# Shaping a nanobody against ribose 5-phosphate isomerase B

A binder that covers a polar surface must compensate for the water it displaces, because buried charges and hydrogen-bonding groups are costly without partners. This site on ribose 5-phosphate isomerase B posed that problem with a glutamate-bearing helix beside a threonine-rich loop, interspersed with small nonpolar patches. All structures and outcomes here came from computational prediction, and none was confirmed by experiment.

Target sequence: MIFLGSDHAGFELKESIKNYLKEKGINYLDMGTDSLKSVDYPDYALKVAEKVKADDDKNSFGILVCGTGIGMEIAANKINGIRAALAYDEYTAEVAKKHNNANVLTLGGRTTTPTEAIRYIDKFMSSGYEGGRHEDRISKIASMEKLKD

Starting nanobody: QVQLQESGGGLVQAGGSLRLSCATSTHISDFYYVAWFRQAPGKEREFVAVLKVGRDKIDYANSVKNRFTISRDNAKNTVYLQMNSLKPEDTAVYYCAAELASDDDDDDDGGVNWGQGTQVTVSS

This is the structural model for those sequences.
């Protein structure tokens, strides 16, 4: 399952991603926005992050789109258990999974074309987490979440 | 605050051509993107084409690639969708949508701006 979210700046790209997922028969849930008005991207980062955490399928992930993807990355990473990664080329999309075991991919709606986004999503989905030494670093990141006192 | 108006729809036979226009109330350079969407009866609205203004890049849905061309006329504040080799499955209401790059204190126009749509019907 892929959980989708965007603010108004990411709306066009999110809709083009939906088109692609339908075409490929890939299951998705669109958490919004579909508003004509300006909306606050952290609200959608939270909605998607909660779905990713609650889902039983460990292959499920989120896609969050804002203007550059940076705001979504920052906001989603505030949620314990979320590893959100901005993809801005195929290499960053690949290593987001292979090295960082990301469970949320963020994209820039103002900076990324649909064809580029599709290539990043495909690279992310076709990549396997490598584990090994990368797990040691991810465990340190998880430990940092427990320092919020 | 920003107005978008589509025109150029109509009835055309399969294999034919139409050119849609999206007239805007401001300069094309004032937008982050201008995109075309379409919606067939009983179906969800779907992406067709986009002009990413700041990057000066154009992209298309796979279903229309090599048949549709997006272009613009800056002097007329108009974005076009040239649709060639039309098929019955292209029948839909076509909408243009745009995000204004200037983010002033106008909350009502801070989101995505949509036109009213223009009907395209392709007969077999």
């Amino acid at each position: 399952m892929i959980f989708l979210g965007s603010d108004h700046a990411g709306f066009e790209l999110k809709e083009s991603i939906k088109n692609y997922l339908k075409e490929k028969g890939i299951n998705y849930l669109d958490m919004g926005t579909d508003s004509l008005k300006s909306v606050d991207y952290p609200d959608y980062a939270l909605k998607v992050a909660e779905k990713v955490k609650a889902d039983d399928d460990k292959n499920s992930f989120g896609i969050l789109v804002c203007g550059t993807g940076i705001g979504m990355e920052i906001a989603a990473n505030k949620i314990n258990g979320i590893r959100a990664a901005l993809a801005y080329d195929e290499y960053t999309a690949e290593v987001a999974k292979k090295h960082n075991n990301a469970n949320v991919l963020t994209l820039g709606g103002r900076t990324t074309t649909p064809t580029e986004a599709i290539r990043y999503i495909d690279k992310f989905m076709s990549s396997g987490y490598e584990g090994g030494r990368h797990e040691d670093r991810i465990s340190k990141i998880a430990s940092m979440e427990k320092l919020k006192d | 605050q920003v107005q978008l108006q589509e025109s150029g729809g109509g009835l055309v036979q399969a294999g034919g051509s139409l050119r849609l226009s999206c007239a805007t109330s401001t300069h094309i350079s004032d937008f982050y993107y201008v995109a075309w969407f379409r919606q067939a009866p009983g179906k969800e609205r779907e992406f067709v084409a986009v002009l990413k203004v700041g990057r000066d890049k154009i992209d298309y849905a796979n279903s229309v690639k090599n048949r549709f061309t997006i272009s613009r006329d800056n002097a007329k504040n108009t974005v076009y969708l040239q649709m060639n080799s039309l098929k019955p499955e292209d029948t839909a209401v076509y909408y243009c949508a745009a995000e204004l790059a200037s983010d002033d204190d106008d909350d009502d126009d801070g989101g995505v701006n949509w036109g009213q749509g223009t009907q395209v019907t392709v007969s077999s």

The nanobody's framework initially lay against the target helix carrying Glu12, while CDR2, the second of its three binding loops, met the target from Gly109 to Glu116. Each round mutated the incumbent, the best design so far, and was judged against it.

## Round 1: p.Asp59Ser

With p.Asp59Ser in CDR2, the design ranked far lower than the start. Aspartate had rested against target Thr113, Pro114 and Thr115, hydrogen bonding to both threonines and to the Thr115 backbone. The variant could not be placed reliably and was dropped. Serine, shorter and uncharged, probably could not reproduce that network.

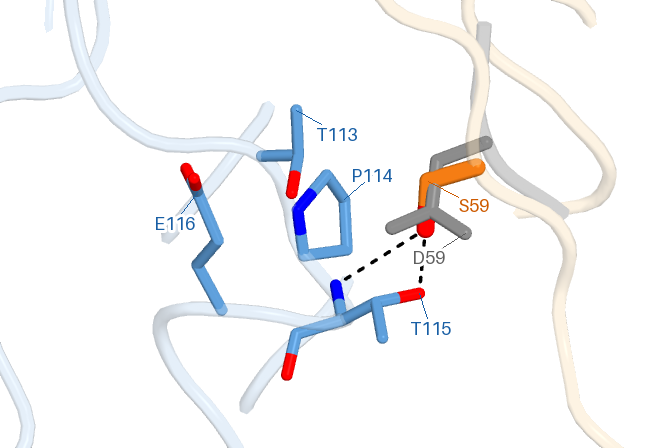
The p.Asp59Ser site, with the old side chain in gray, the new one in orange, and target Thr113, Pro114, Thr115 and Glu116 in blue. Here and below, any dashes link polar atoms that lie close in one sampled model; the text counts only contacts that most of the models share.

## Round 2: p.Gly110Asn

The CDR3 mutation p.Gly110Asn left the ranking essentially unchanged. Glycine had grazed target His8 and Ser38, and asparagine similarly brushed Leu36 and Ser38. Added packing elsewhere, of binder Phe47 on target Glu12 and binder Val112 on target His8, brought no clear advantage, so glycine stayed.

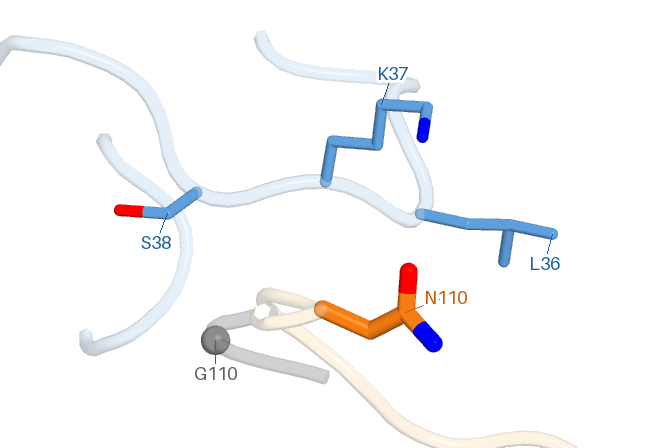
The p.Gly110Asn site beside target Leu36, Lys37 and Ser38.

## Round 3: p.Tyr32Phe, p.Arg55Lys and p.Asp59Gln

Combining p.Tyr32Phe in CDR1 with p.Arg55Lys and p.Asp59Gln in CDR2 made predicted binding much weaker. Binder Tyr32 had leaned on target Arg110, while binder Arg55 had engaged the target's Thr111 backbone and Glu116 carboxylate. No dependable pose emerged, and the set was discarded. Losing the Asp59 network again was a plausible cause, although no mutation was isolated.

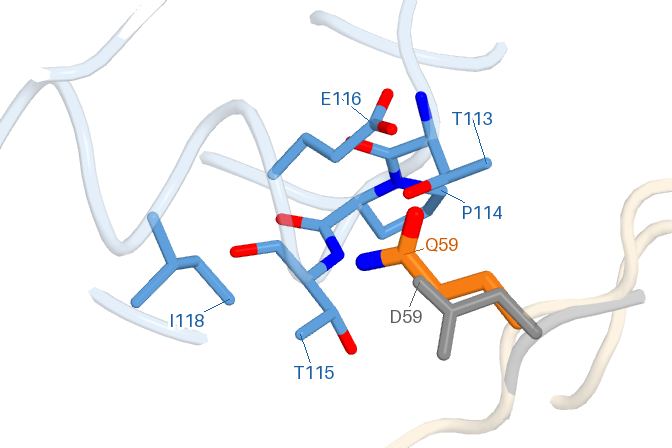
The p.Asp59Gln site near target Thr113 through Glu116 and Ile118, with the variant laid onto the earlier design's pose.

## Round 4: p.Tyr32Asp, p.Val50His and p.Lys52Trp

A variant carrying p.Tyr32Asp, p.Val50His and p.Lys52Trp scored far below the incumbent. In CDR2, Val50 had fitted against target Glu12 and Pro114. Neighboring Lys52 had formed a salt bridge with Glu12 and hydrogen bonds to the target backbone at Gly109 and Thr112. The new rings may have crowded this region while removing a positive charge, but without a trustworthy pose or separate tests, the cause stayed open. None was kept.

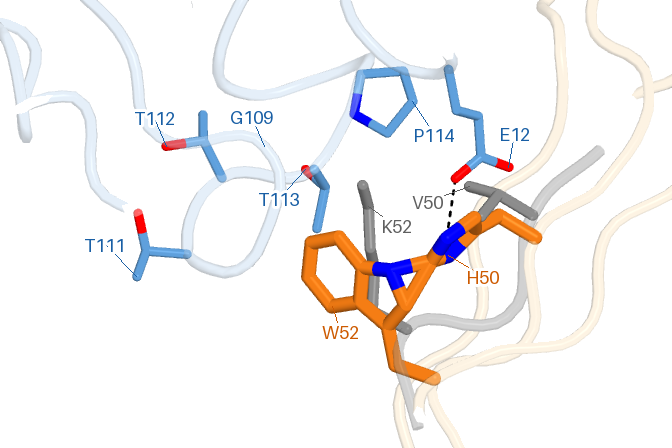
The p.Lys52Trp and p.Val50His sites among target Glu12, Gly109 and Thr111 through Pro114.

## Round 5: p.Tyr32Trp

On its own, p.Tyr32Trp ranked higher and became the incumbent. Like tyrosine, this CDR1 tryptophan lay against target Arg110, and its broader ring plausibly offered a better surface for the cationic side chain. Nearby, binder Tyr33 gained a hydrogen bond to the target His8 backbone, and binder Phe47 came against target Glu12.

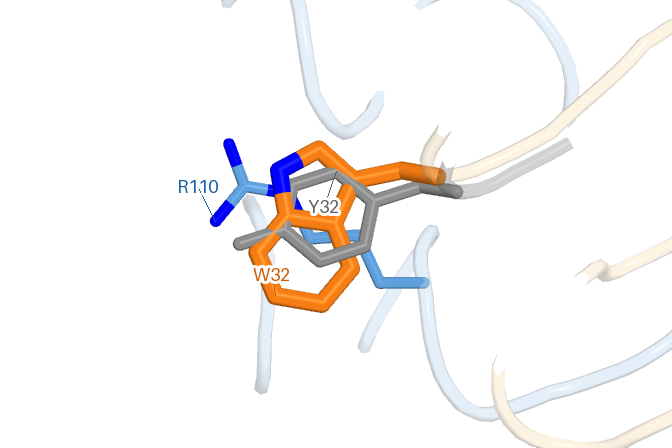
The p.Tyr32Trp site with target Arg110.

## Round 6: p.Ala35Leu

Predicted binding was weaker after p.Ala35Leu in CDR1. Alanine had scarcely reached target Glu12, whereas leucine pressed against it. Binder Tyr33 and Phe37 lost their packing on that glutamate, although binder Arg45 gained a salt bridge to it. The extra nonpolar bulk apparently disturbed the arrangement around the charge, and alanine was retained.

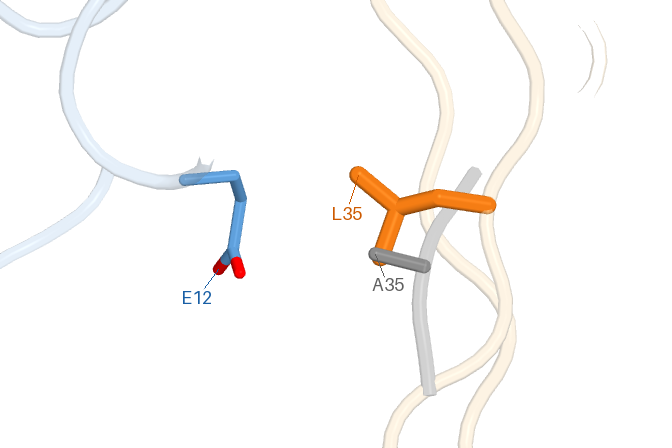
The p.Ala35Leu site with target Glu12.

## Round 7: p.Lys57Arg

The CDR2 mutation p.Lys57Arg ranked worse and was set aside. In the incumbent, lysine touched target Thr113 and formed a salt bridge with Glu116, and arginine did likewise. However, hydrogen bonds from binder Tyr33 and Lys52 to the target backbone at His8 and Thr112, respectively, disappeared. The larger charged group may have shifted the fit.

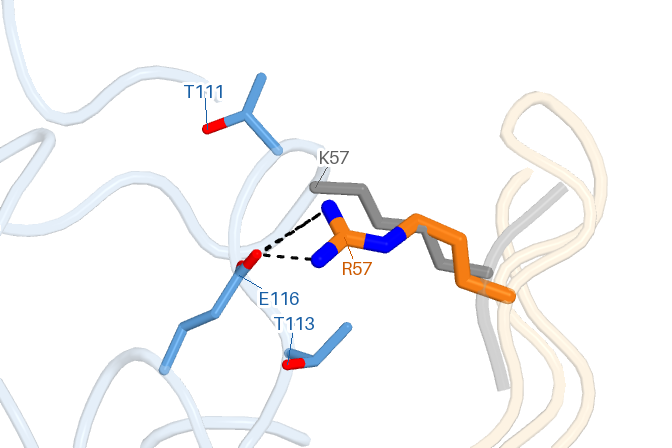
The p.Lys57Arg site beside target Thr111, Thr113 and Glu116.

## Round 8: p.Phe31Leu, p.Tyr33Trp and p.Asp105Gly

Together, p.Phe31Leu and p.Tyr33Trp in CDR1 and p.Asp105Gly in CDR3 scored above the incumbent, and all were carried forward. Trp33 preserved the packing on target Glu12 and hydrogen bonded to the target backbone at Ala9 instead of His8. Binder positions 31 and 105 made no persistent contact before or after. They could still have influenced loop shape, so the gain belonged to the combination.

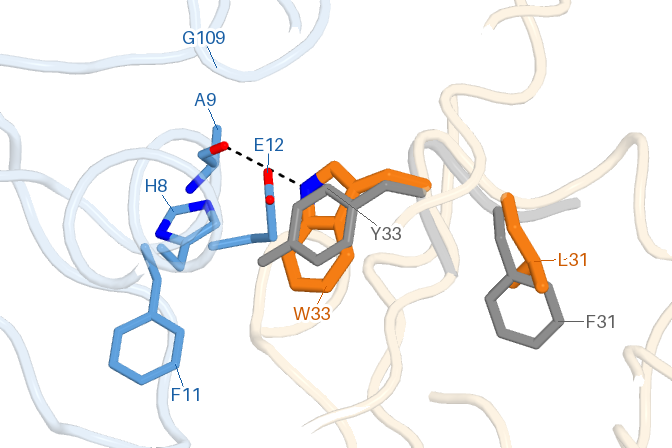
The p.Tyr33Trp and p.Phe31Leu sites with target His8, Ala9, Phe11, Glu12 and Gly109.

## Round 9: p.Arg55His, p.Gly110Arg and p.Gly111Leu

The set p.Arg55His, p.Gly110Arg and p.Gly111Leu ranked lower and was not adopted. Histidine kept the CDR2 contact with target Thr111. In CDR3, the new arginine met target Leu36, replacing glycine's backbone hydrogen bond to target His8, and leucine settled against His8 and Ser38. Binder Val112 lost contact with target Phe11. Replacing adjacent glycines may have strained the loop, though the histidine could also have contributed.

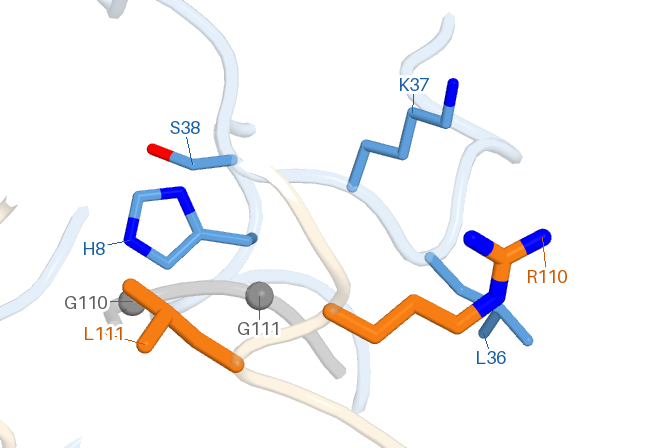
The p.Gly111Leu and p.Gly110Arg sites near target His8, Leu36, Lys37 and Ser38.

## Round 10: p.Asp107Thr

With p.Asp107Thr in CDR3, the design scored about level with the incumbent. A glancing contact with target Ser38 became a hydrogen bond from the binder's backbone. Such a bond may merely have replaced one to water, and aspartate remained.

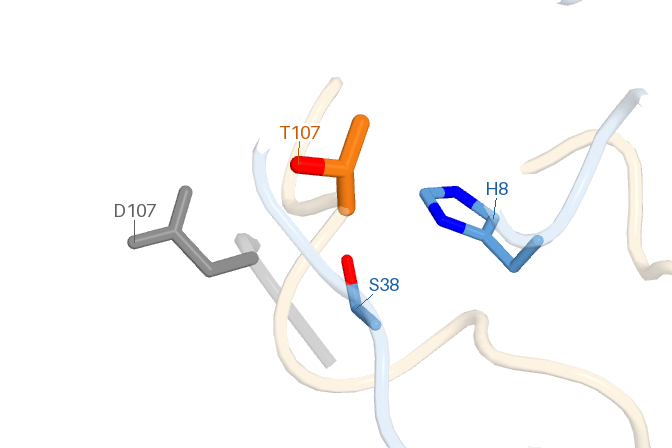
The p.Asp107Thr site with target His8 and Ser38.

## Round 11: p.Val50Thr

Predicted binding grew stronger with p.Val50Thr, which joined the incumbent. Threonine has nearly the shape of valine, with a hydroxyl replacing a methyl group. It maintained the CDR2 packing on target Glu12 and Pro114 while adding a hydrogen bond to Glu12, a likely match for this partly charged, partly nonpolar spot. Binder Glu99 also gained contact with target His8.

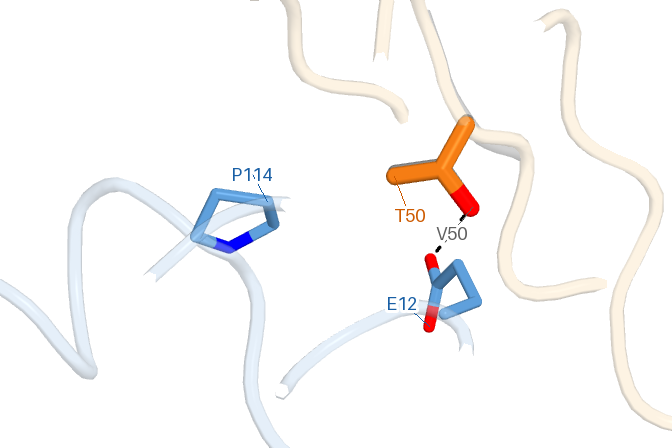
The p.Val50Thr site with target Glu12 and Pro114.

## Round 12: p.Thr50Ser

At the same position, p.Thr50Ser ranked far worse, so threonine stayed. Serine still hydrogen bonded to target Glu12 but, lacking the methyl group, no longer packed against Pro114. Binder Lys52 also lost its bond to the target Thr112 backbone. Read alongside valine, this suggested that the hydroxyl helped only when the nonpolar contact was preserved.

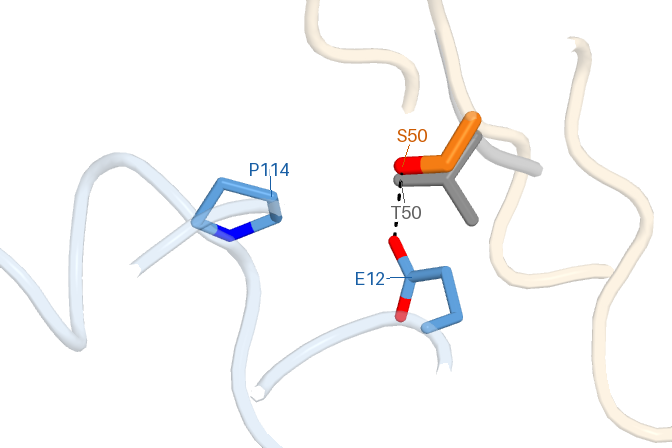
The p.Thr50Ser site with target Glu12 and Pro114.

## Round 13: p.Lys57Val

The p.Lys57Val variant ranked better and replaced the incumbent. Valine gave up the salt bridge to target Glu116 and only skimmed Thr113. Binder Arg55, however, recovered its bonds to Glu116 and the target Thr111 backbone, and binder Lys52 regained packing on Thr113. A long cation at position 57, whether lysine or arginine, may have competed with Arg55 for the same glutamate.

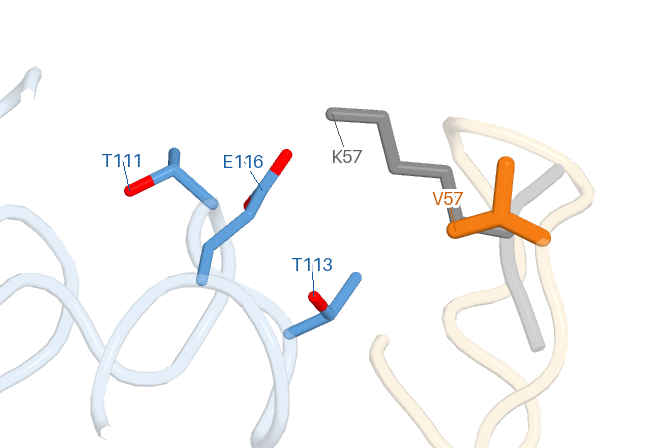
The p.Lys57Val site beside target Thr111, Thr113 and Glu116.

## Round 14: p.Gly110Ser

Introducing p.Gly110Ser made no appreciable difference to predicted binding, and glycine was kept. Glycine had lightly touched target Ser38, and serine added only faint contact with Leu36 and Lys37. As with asparagine, a small polar side chain seemed to find little to engage from this CDR3 position.

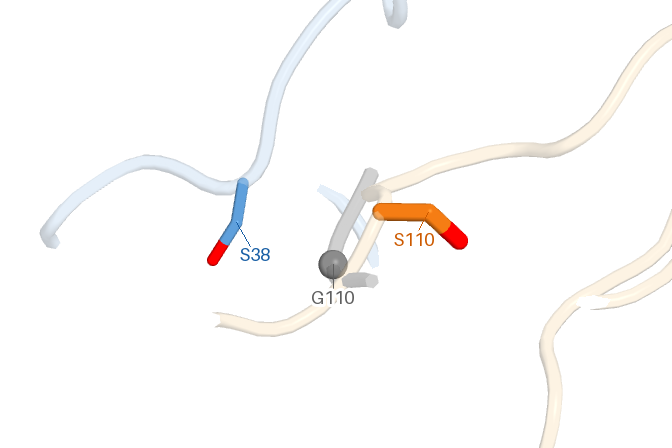
The p.Gly110Ser site with target Ser38.

## Round 15: p.Leu100Val

The CDR3 mutation p.Leu100Val ranked about the same and was not carried forward. Neither side chain held a lasting contact with the target. Binder Trp33 recovered the bond to the target Ala9 backbone that it had lost in round 13, and binder Asn62 met target Glu23, without evident benefit.

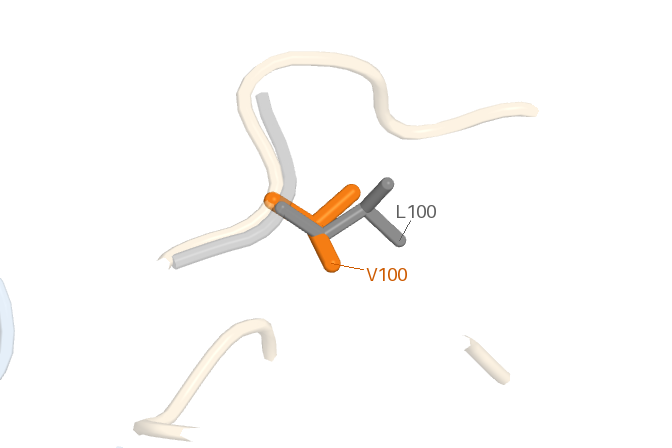
The p.Leu100Val site, with no target residue close enough to be drawn.

## The resulting design and its lessons

The best design came from round 13 and ranked far above the start, with a confidently predicted interface. It carried p.Phe31Leu, p.Tyr32Trp, p.Tyr33Trp, p.Val50Thr, p.Lys57Val and p.Asp105Gly.

Final sequence: QVQLQESGGGLVQAGGSLRLSCATSTHISDLWWVAWFRQAPGKEREFVATLKVGRDVIDYANSVKNRFTISRDNAKNTVYLQMNSLKPEDTAVYYCAAELASDDGDDDDGGVNWGQGTQVTVSS

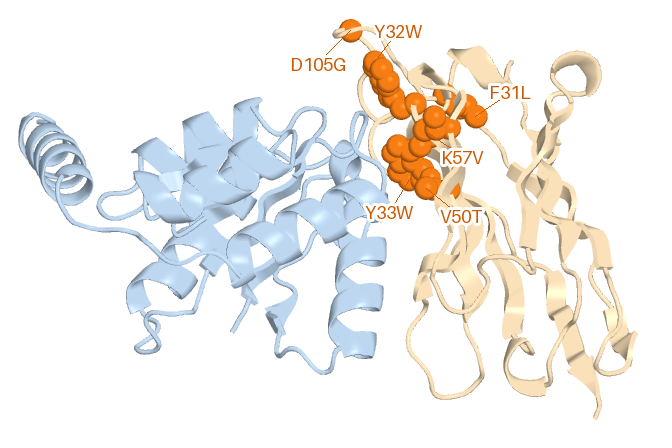
The whole final complex, with the target in pale blue, the binder in pale orange and the side chains that differ from the start as orange spheres.

The predictions favored a CDR2 that supplied polar partners without sacrificing packing. Binder Thr50 offered a hydroxyl to target Glu12 and nonpolar surface to Pro114, while binder Asp59 held the target around Thr115. The cations Lys52 and Arg55 paired with target Glu12 and Glu116, respectively, and bonded to the target loop's backbone. Beside them, short, neutral valine was preferred at position 57.

Elsewhere, the favored design met target Arg110 with the broad ring of Trp32 and the charge of Glu99. Binder aromatics Trp33, Phe37, Phe47 and Trp114, along with Val112, covered the target helix from Phe11 to Ser16, and binder Glu44 paired with target Lys22, although these were not tested individually.

The predictions disfavored replacing binder Asp59, or placing serine at position 50, leucine at 35 or arginine at 57. Bulky residues at 50 and 52, or at 110 and 111, fared poorly too, though only tested in combinations. Single changes at loosely engaged CDR3 positions offered little, so the modelled target chiefly rewarded a close, chemically matched fit around its Glu12 and its stretch from Arg110 to Glu116.